The target was a stress protein of the CspA family: MQEGTVKFFNEAKGFGFITPADGSKDIFVHSSGLNTRSIQENDKVVFDVQKSDKGLNAVNVKLA

The starting antibody Fv, numbered sequentially along each chain: VH: DVQLVESGGGLVQPGGSRKLSCAASGFTFSKYAMHWVRQAPEMGLEWVAYIQGGNDNQYYGDTVKGRFTISRDNPKNTLFLQMTSLRSEDTAMYYCARDLGDMFIPIFAMAYWGQGTSVTVSS VL: NIMLTQSPSSLAVSAGERVTMSCKSTQSLFQKYLKKIQLAWYQQKPGQSPKLLIYWASTRASGVPDRFTGSGSGTDFTLTINSVQPEDLAVYYCHQSYDGDTFGGGTKLEIK

Folding the sequences together gives this model.
Amino acid sequence: MQEGTVKFFNEAKGFGFITPADGSKDIFVHSSGLNTRSIQENDKVVFDVQKSDKGLNAVNVKLA
Amino acid sequence: DVQLVESGGGLVQPGGSRKLSCAASGFTFSKYAMHWVRQAPEMGLEWVAYIQGGNDNQYYGDTVKGRFTISRDNPKNTLFLQMTSLRSEDTAMYYCARDLGDMFIPIFAMAYWGQGTSVTVSS
Amino acid sequence: NIMLTQSPSSLAVSAGERVTMSCKSTQSLFQKYLKKIQLAWYQQKPGQSPKLLIYWASTRASGVPDRFTGSGSGTDFTLTINSVQPEDLAVYYCHQSYDGDTFGGGTKLEIK
């Protein structure tokens, strides 16, 4: 489980990006990967990383 | 193979109500955003409503807001559109559609469409 | 509200000809975090449901013939059909998904 800050989240379209605290590049988050009702820009979060053939996704995203 | 089949259309009087269904198969229904799009003969395509996968948040076009309700029954793989206070301008073919993208890559383009179900609002 | 204006409203060409049609939006459709243009093109043949042709302005959907090409950026977009075929008789719609969802009014293509 990693820490990060929400860079943005488009609630209507159900996607956004998280900036990891370790300085790695921004990671995509889909609304289906949220374990919280919603997130917004500048929220502090914890999350896991899931790899697919399309790249990396944040999953199990919770407010920190 | 993704399949979407709309049903529940027909003739209805102004001020009446009707509930449309869209039966989905061939994909994990609950994870995908779903749309209703309608087409009046004179208006072309009009986006009607959207329900997110995952959290089921709902969004509506201005012309139907307050009168139509999109919903889904994820265990039954079924999308619904509840229409109330129907007007003659709601006469259209109603399509359900699924996004091409998934939880890993958002695309926001509707690659999978049903055949449509026709709603006629007439006295 | 993002409006899309398609032109021309209709045209007729002979099979084998090259066709271009325009879609103009009232604001940029570039999503800076996705680095994608949120514009799509759909084909609707008579009596059929719409079919996705192009997404992200220029990416062909699976199974779409390579005679269909999307291009453009900012607010100005073009669908091109190189060497039109008889089965390309349809209305073509552009669609934006940047803010809400909006379709253009359509361009009707007839084949002589």

All structures and binding effects described here were predicted, and none were measured.

The first variant combined heavy Asn57Tyr and Met103Tyr. Heavy Asn57 had grazed target Glu11, while Met103 lay against target His30 and made a backbone hydrogen bond to target Asn57. This variant was predicted to bind far less strongly than the starting design, the initial template. No reliable complex emerged; either bulky ring may have been hard to accommodate.

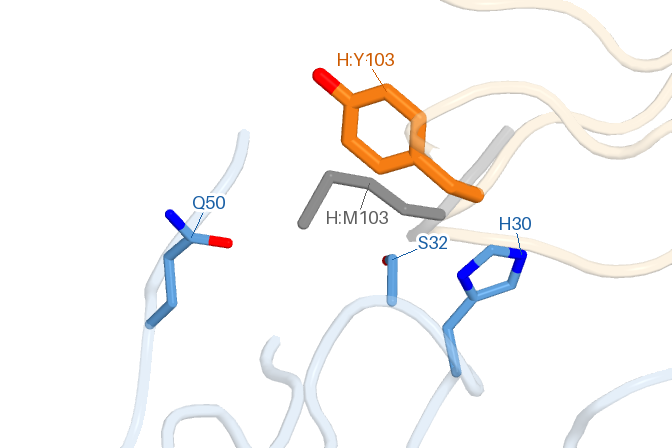
Heavy Met103Tyr near target His30, Ser32 and Gln50, with the old side chain gray, the new one orange and target residues blue. Throughout, dashed lines are the polar contacts of just the one model drawn; only those that persist from model to model count as bonds in the text.

Heavy Met103Leu was paired with light Tyr33Phe, changing the residues against target His30 and against target Lys7, Phe8 and Phe17, respectively. Predicted binding was essentially unchanged, and the template stayed. Both replacements kept that packing, although the bond to target Asn57 disappeared and heavy Asn55 gained one to target Ser31. The tyrosine hydroxyl appeared dispensable.

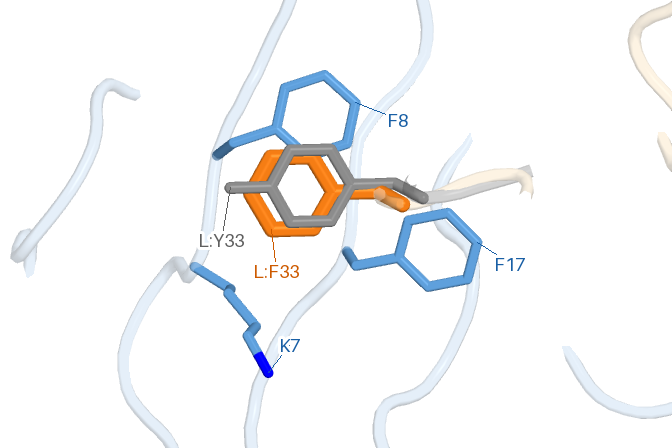
Light Tyr33Phe with target Lys7, Phe8 and Phe17.

Heavy Tyr50Phe and Tyr59Arg altered CDR-H2. Tyr50 had brushed target Ala12 and Lys13; Tyr59 rested on Ala12 and hydrogen-bonded to the target's Glu11 backbone. With both included, the binder was predicted to underperform the template. Its placement was uncertain, though a flexible arginine may have replaced the ring poorly against this loop.

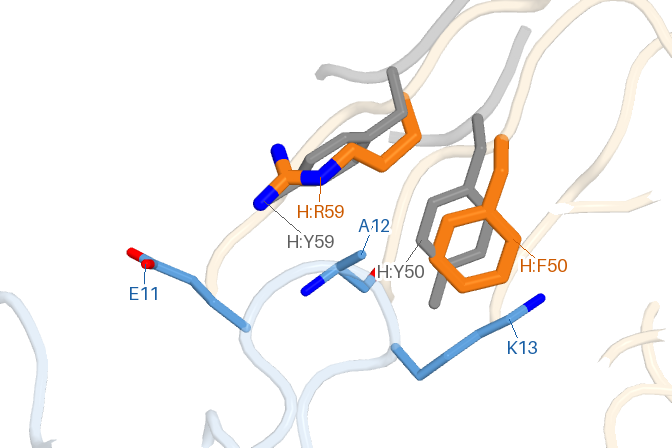
Heavy Tyr59Arg and Tyr50Phe with target Glu11, Ala12 and Lys13.

Light Gln31Tyr and Tyr33Met changed CDR-L1, where Gln31 contacted target Phe15 and Tyr33 covered target Lys7, Phe8 and Phe17. As a result, much predicted affinity was lost. Without a dependable model, crowding at position 31 could not be distinguished from loss of the ring at 33.

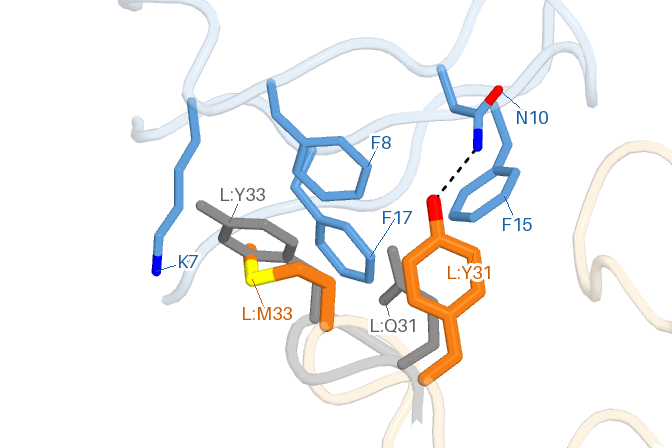
Light Tyr33Met and Gln31Tyr with target Lys7, Phe8, Asn10, Phe15 and Phe17.

Light Tyr33Glu alone replaced the same ring over target Lys7, Phe8 and Phe17. The variant was expected to bind less strongly. Glutamate reached the same residues but formed no salt bridge with Lys7, and heavy Gln52 and Met103 lost hydrogen bonds while heavy Asn55 gained one. A carboxylate likely paid a price for shedding water against the phenylalanines.

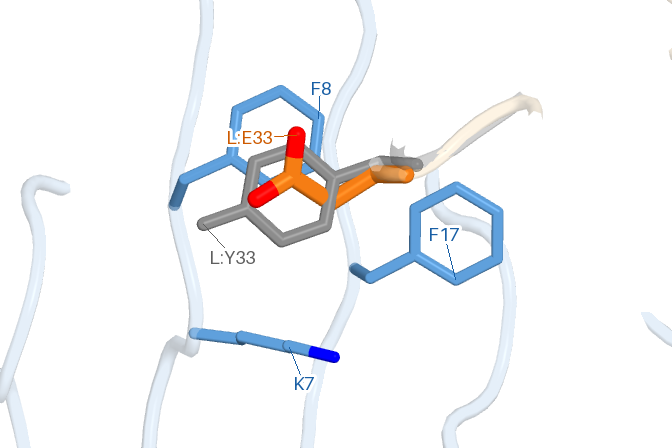
Light Tyr33Glu with target Lys7, Phe8 and Phe17.

Heavy Gln52Leu came with light Gly100Ser. Gln52 had hydrogen-bonded to the backbone of target Glu11 and Ala12, and Gly100 used its own backbone to bond to target Lys13. The predicted change in binding was a large decrease, with no trustworthy pose. Leucine cannot reproduce an amide's hydrogen bonds, a plausible cause, though the mutations were not separated.

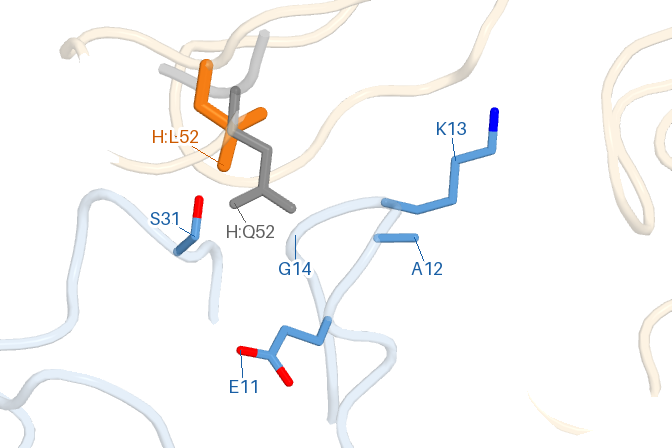
Heavy Gln52Leu, laid onto the earlier design's pose, with target Glu11, Ala12, Lys13, Gly14 and Ser31.

Heavy Ile105Glu changed a CDR-H3 residue lying against target Lys54. With this mutation, the binder was expected to outbind the template, and it became the new one. Glutamate kept the packing and added a salt bridge, apparently suiting both the lysine's hydrocarbon stem and its charged tip. Heavy Asn55 and light Ser97 gained hydrogen bonds to target Ser31 and Lys13, respectively, while contacts with target Asn57 were lost.

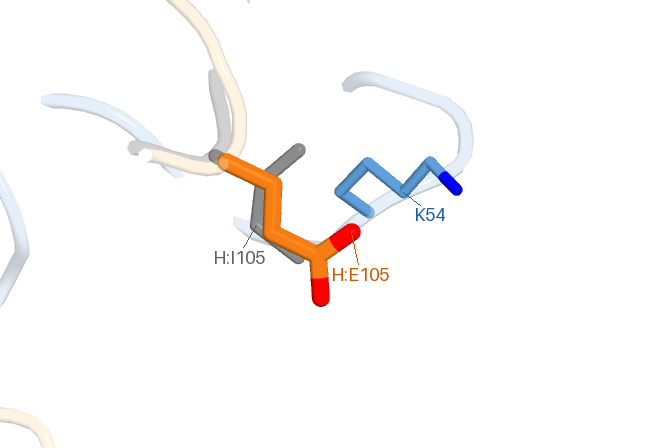
Heavy Ile105Glu with target Lys54.

Heavy Phe104Tyr added a hydroxyl to the ring beside target Ser52. Predicted affinity was neither gained nor lost, and the mutation was not kept. Tyrosine also reached target Lys54, but the hydroxyl found no hydrogen-bond partner, which may explain the indifference.

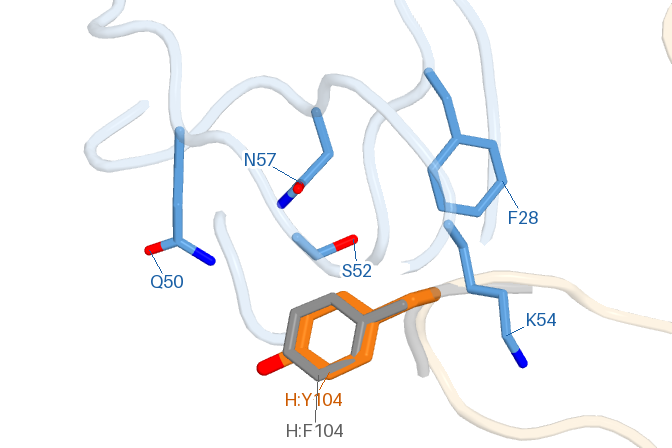
Heavy Phe104Tyr with target Phe28, Gln50, Ser52, Lys54 and Asn57.

Heavy Gly54Leu, light Leu34Val and light Ser97Tyr were introduced together. Gly54 had skimmed target Ser32, Leu34 sat on target Phe15 and Phe17, and Ser97 made a backbone bond to target Lys13. This variant was predicted to bind far less strongly and could not be placed reliably. Valine may have fallen short of the aromatic patch, or either enlarged residue may have clashed.

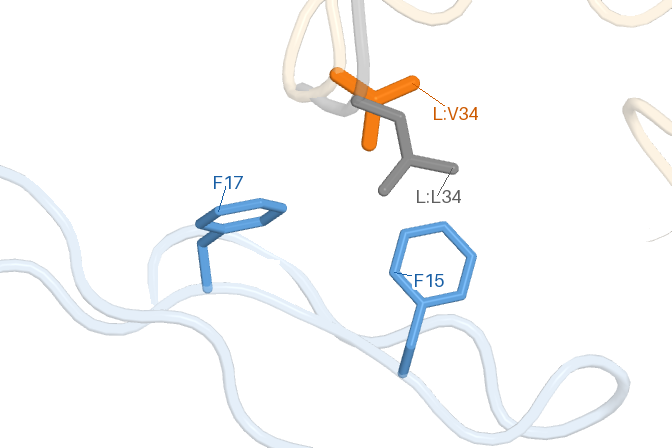
Light Leu34Val with target Phe15 and Phe17.

Heavy Gly53Ala added a methyl group at a position in faint contact with target His30 and Ser32. Predicted binding showed no real change, so the template stood. Alanine remained just as peripheral, suggesting room for a methyl but little for it to do. Light Ser97 lost its bond to target Lys13.

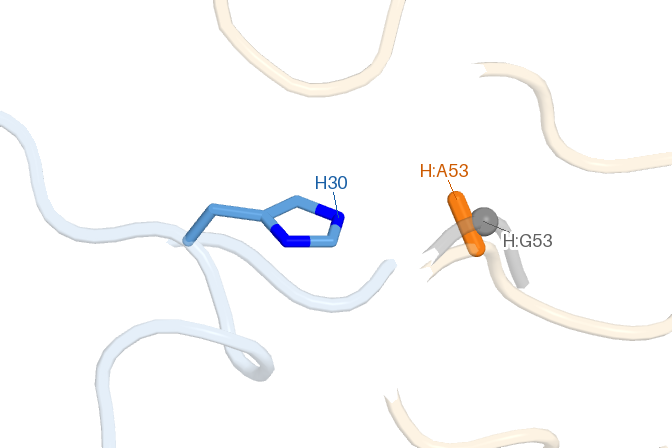
Heavy Gly53Ala with target His30.

Light Asp101Thr replaced the CDR-L3 residue that formed a salt bridge with target Lys13. The binder carrying it was predicted to underperform the template. Threonine made no lasting contact, and light Gln31 left target Phe15. A salt bridge gained between heavy Asp102 and target Lys54 did not compensate, suggesting that Lys13 needed its own acidic partner.

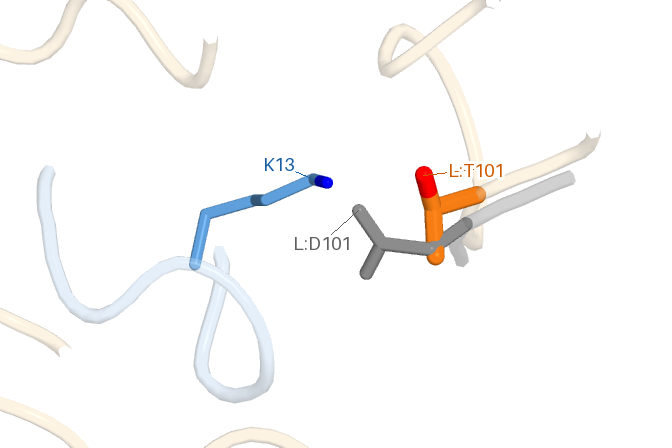
Light Asp101Thr with target Lys13.

Light Tyr33Phe returned alongside light Tyr98Asn. Tyr33 still covered target Lys7, Phe8 and Phe17, while Tyr98 only grazed target Asn10. As a result of the pair, predicted affinity was lost. Phe33 preserved the packing, but Asn98 made no stable contact and light Gln31 slipped off target Phe8. Because Tyr33Phe had been tolerated earlier, the small polar residue at 98 was the likelier cause.

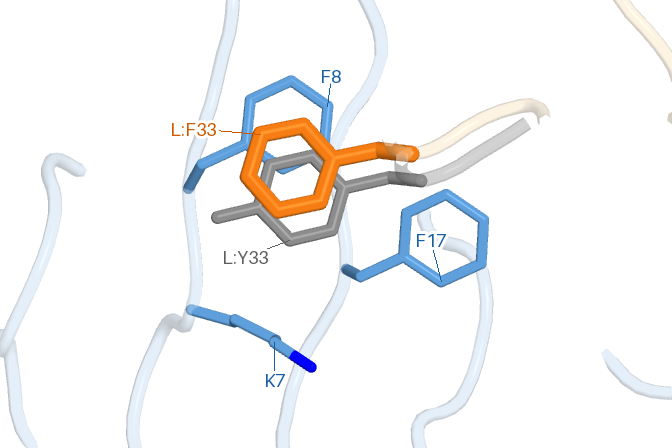
Light Tyr33Phe with target Lys7, Phe8 and Phe17.

Heavy Gly53Ala was next combined with heavy Asn57Lys. Gly53 lay at the edge of target His30 and Ser32, and heavy Asn57 had no consistent contact in this template. The variant was predicted to bind more strongly, and both mutations were carried forward. Lys57 formed a salt bridge with target Glu11 and a hydrogen bond to the backbone of target Arg37. Since Gly53Ala alone had been neutral, lysine's reach and charge likely supplied the gain.

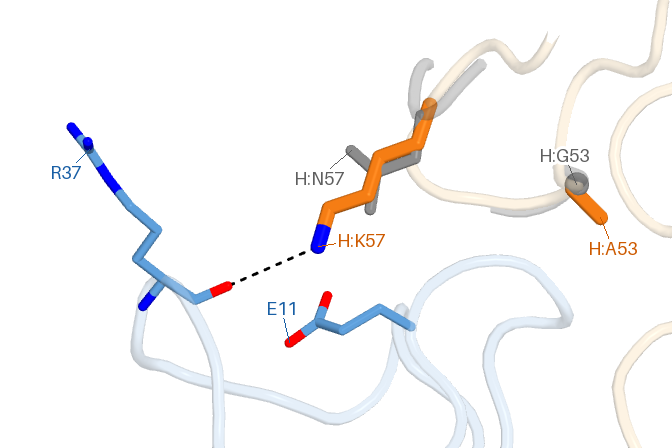
Heavy Asn57Lys and Gly53Ala with target Glu11 and Arg37.

Heavy Asp99Glu accompanied light Tyr98Leu. Asp99 had no persistent target contact, and Tyr98 brushed target Asn10. The predicted change in binding was an increase, and this variant became the template. The contacts did not explain it: Glu99 stayed clear of the target, Leu98 remained marginal, and light Gln31 lost contact with target Phe8.

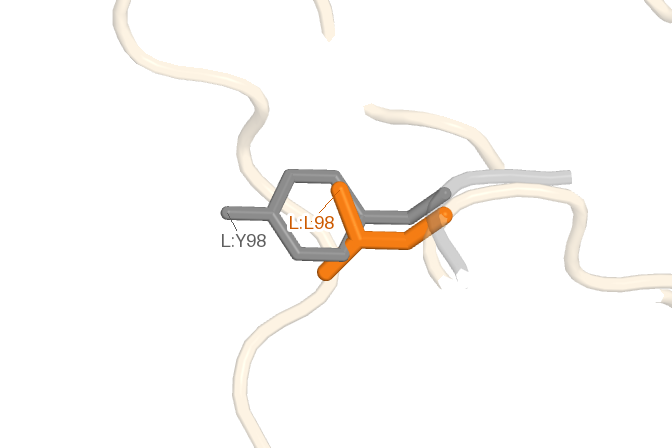
Light Tyr98Leu, with no target residue close enough to be drawn.

Heavy Tyr50Leu, heavy Asp102Tyr and light Gly100Val came together. Tyr50 had grazed target Ala12 and Lys13, Asp102 sat near the like-charged target Asp53, and Gly100 made a backbone bond to target Lys13. With these included, the binder was predicted to outbind the template, and all were kept. Tyr102 hydrogen-bonded to target Asp53 and lay against Lys54, while heavy Phe104 shifted from target Lys54 toward His30 and Ser52. Leu50 and Val100 made only glancing contacts, and Gly100's bond was gone. Replacing repulsion with a hydrogen bond was a plausible reason, though no variant isolated it.

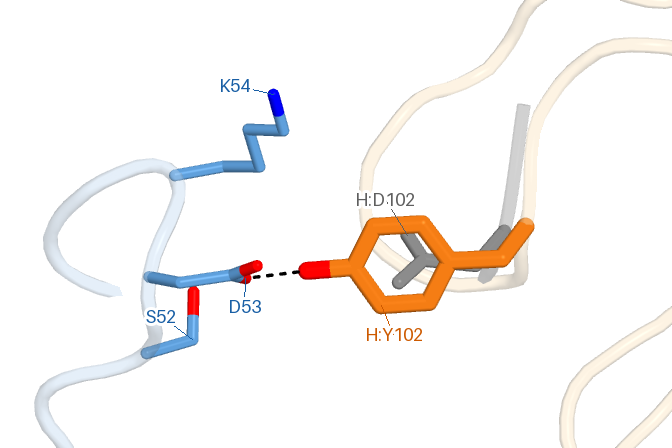
Heavy Asp102Tyr with target Ser52, Asp53 and Lys54.

That variant was the best overall, with a confidently modelled interface and far stronger predicted binding than the starting design: VH: DVQLVESGGGLVQPGGSRKLSCAASGFTFSKYAMHWVRQAPEMGLEWVALIQAGNDKQYYGDTVKGRFTISRDNPKNTLFLQMTSLRSEDTAMYYCARELGYMFEPIFAMAYWGQGTSVTVSS VL: NIMLTQSPSSLAVSAGERVTMSCKSTQSLFQKYLKKIQLAWYQQKPGQSPKLLIYWASTRASGVPDRFTGSGSGTDFTLTINSVQPEDLAVYYCHQSLDVDTFGGGTKLEIK

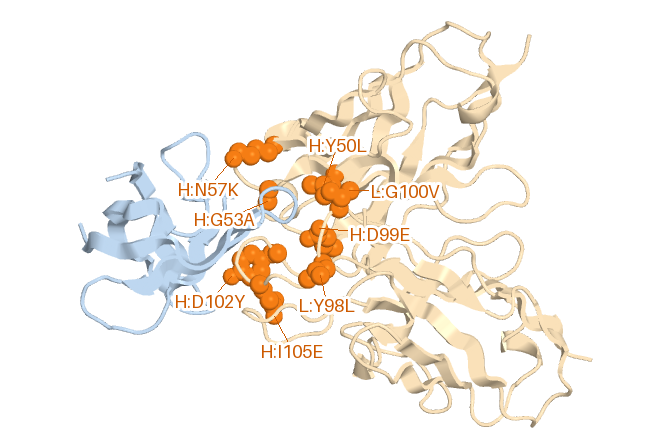
The final complex, with the target pale blue, the binder pale orange and side chains that differ from the start as orange spheres.

The predictions favored a nonpolar cover over the target's aromatic strands, with complementary charges at the surrounding loops. Target Phe8, Phe15 and Phe17 were covered by light Gln31, Tyr33 and Leu34 and heavy Phe108, with an aromatic ring preferred at light 33. Heavy Pro106 covered target Phe28, while heavy Met103 and Phe104 met target His30; leucine and tyrosine, respectively, were tolerated there.

The clearest lessons concerned charge: an acid at heavy 105 for target Lys54, aspartate at light 101 for target Lys13, and lysine at heavy 57 for target Glu11. The best design also placed a neutral hydrogen-bond donor, heavy Tyr102, beside target Asp53, and retained heavy Gln52 and Tyr59 against the backbone of the target's Glu11–Ala12 loop.

The predictions argued against an acid on the aromatic patch and against leaving target Lys13 without its salt bridge. Less certainly, because these mutations came in combinations, they disfavored replacing heavy Gln52 or Tyr59, shortening light Leu34, asparagine at light 98, and bulky substitutions at heavy 54 and 103 or light 31 and 97.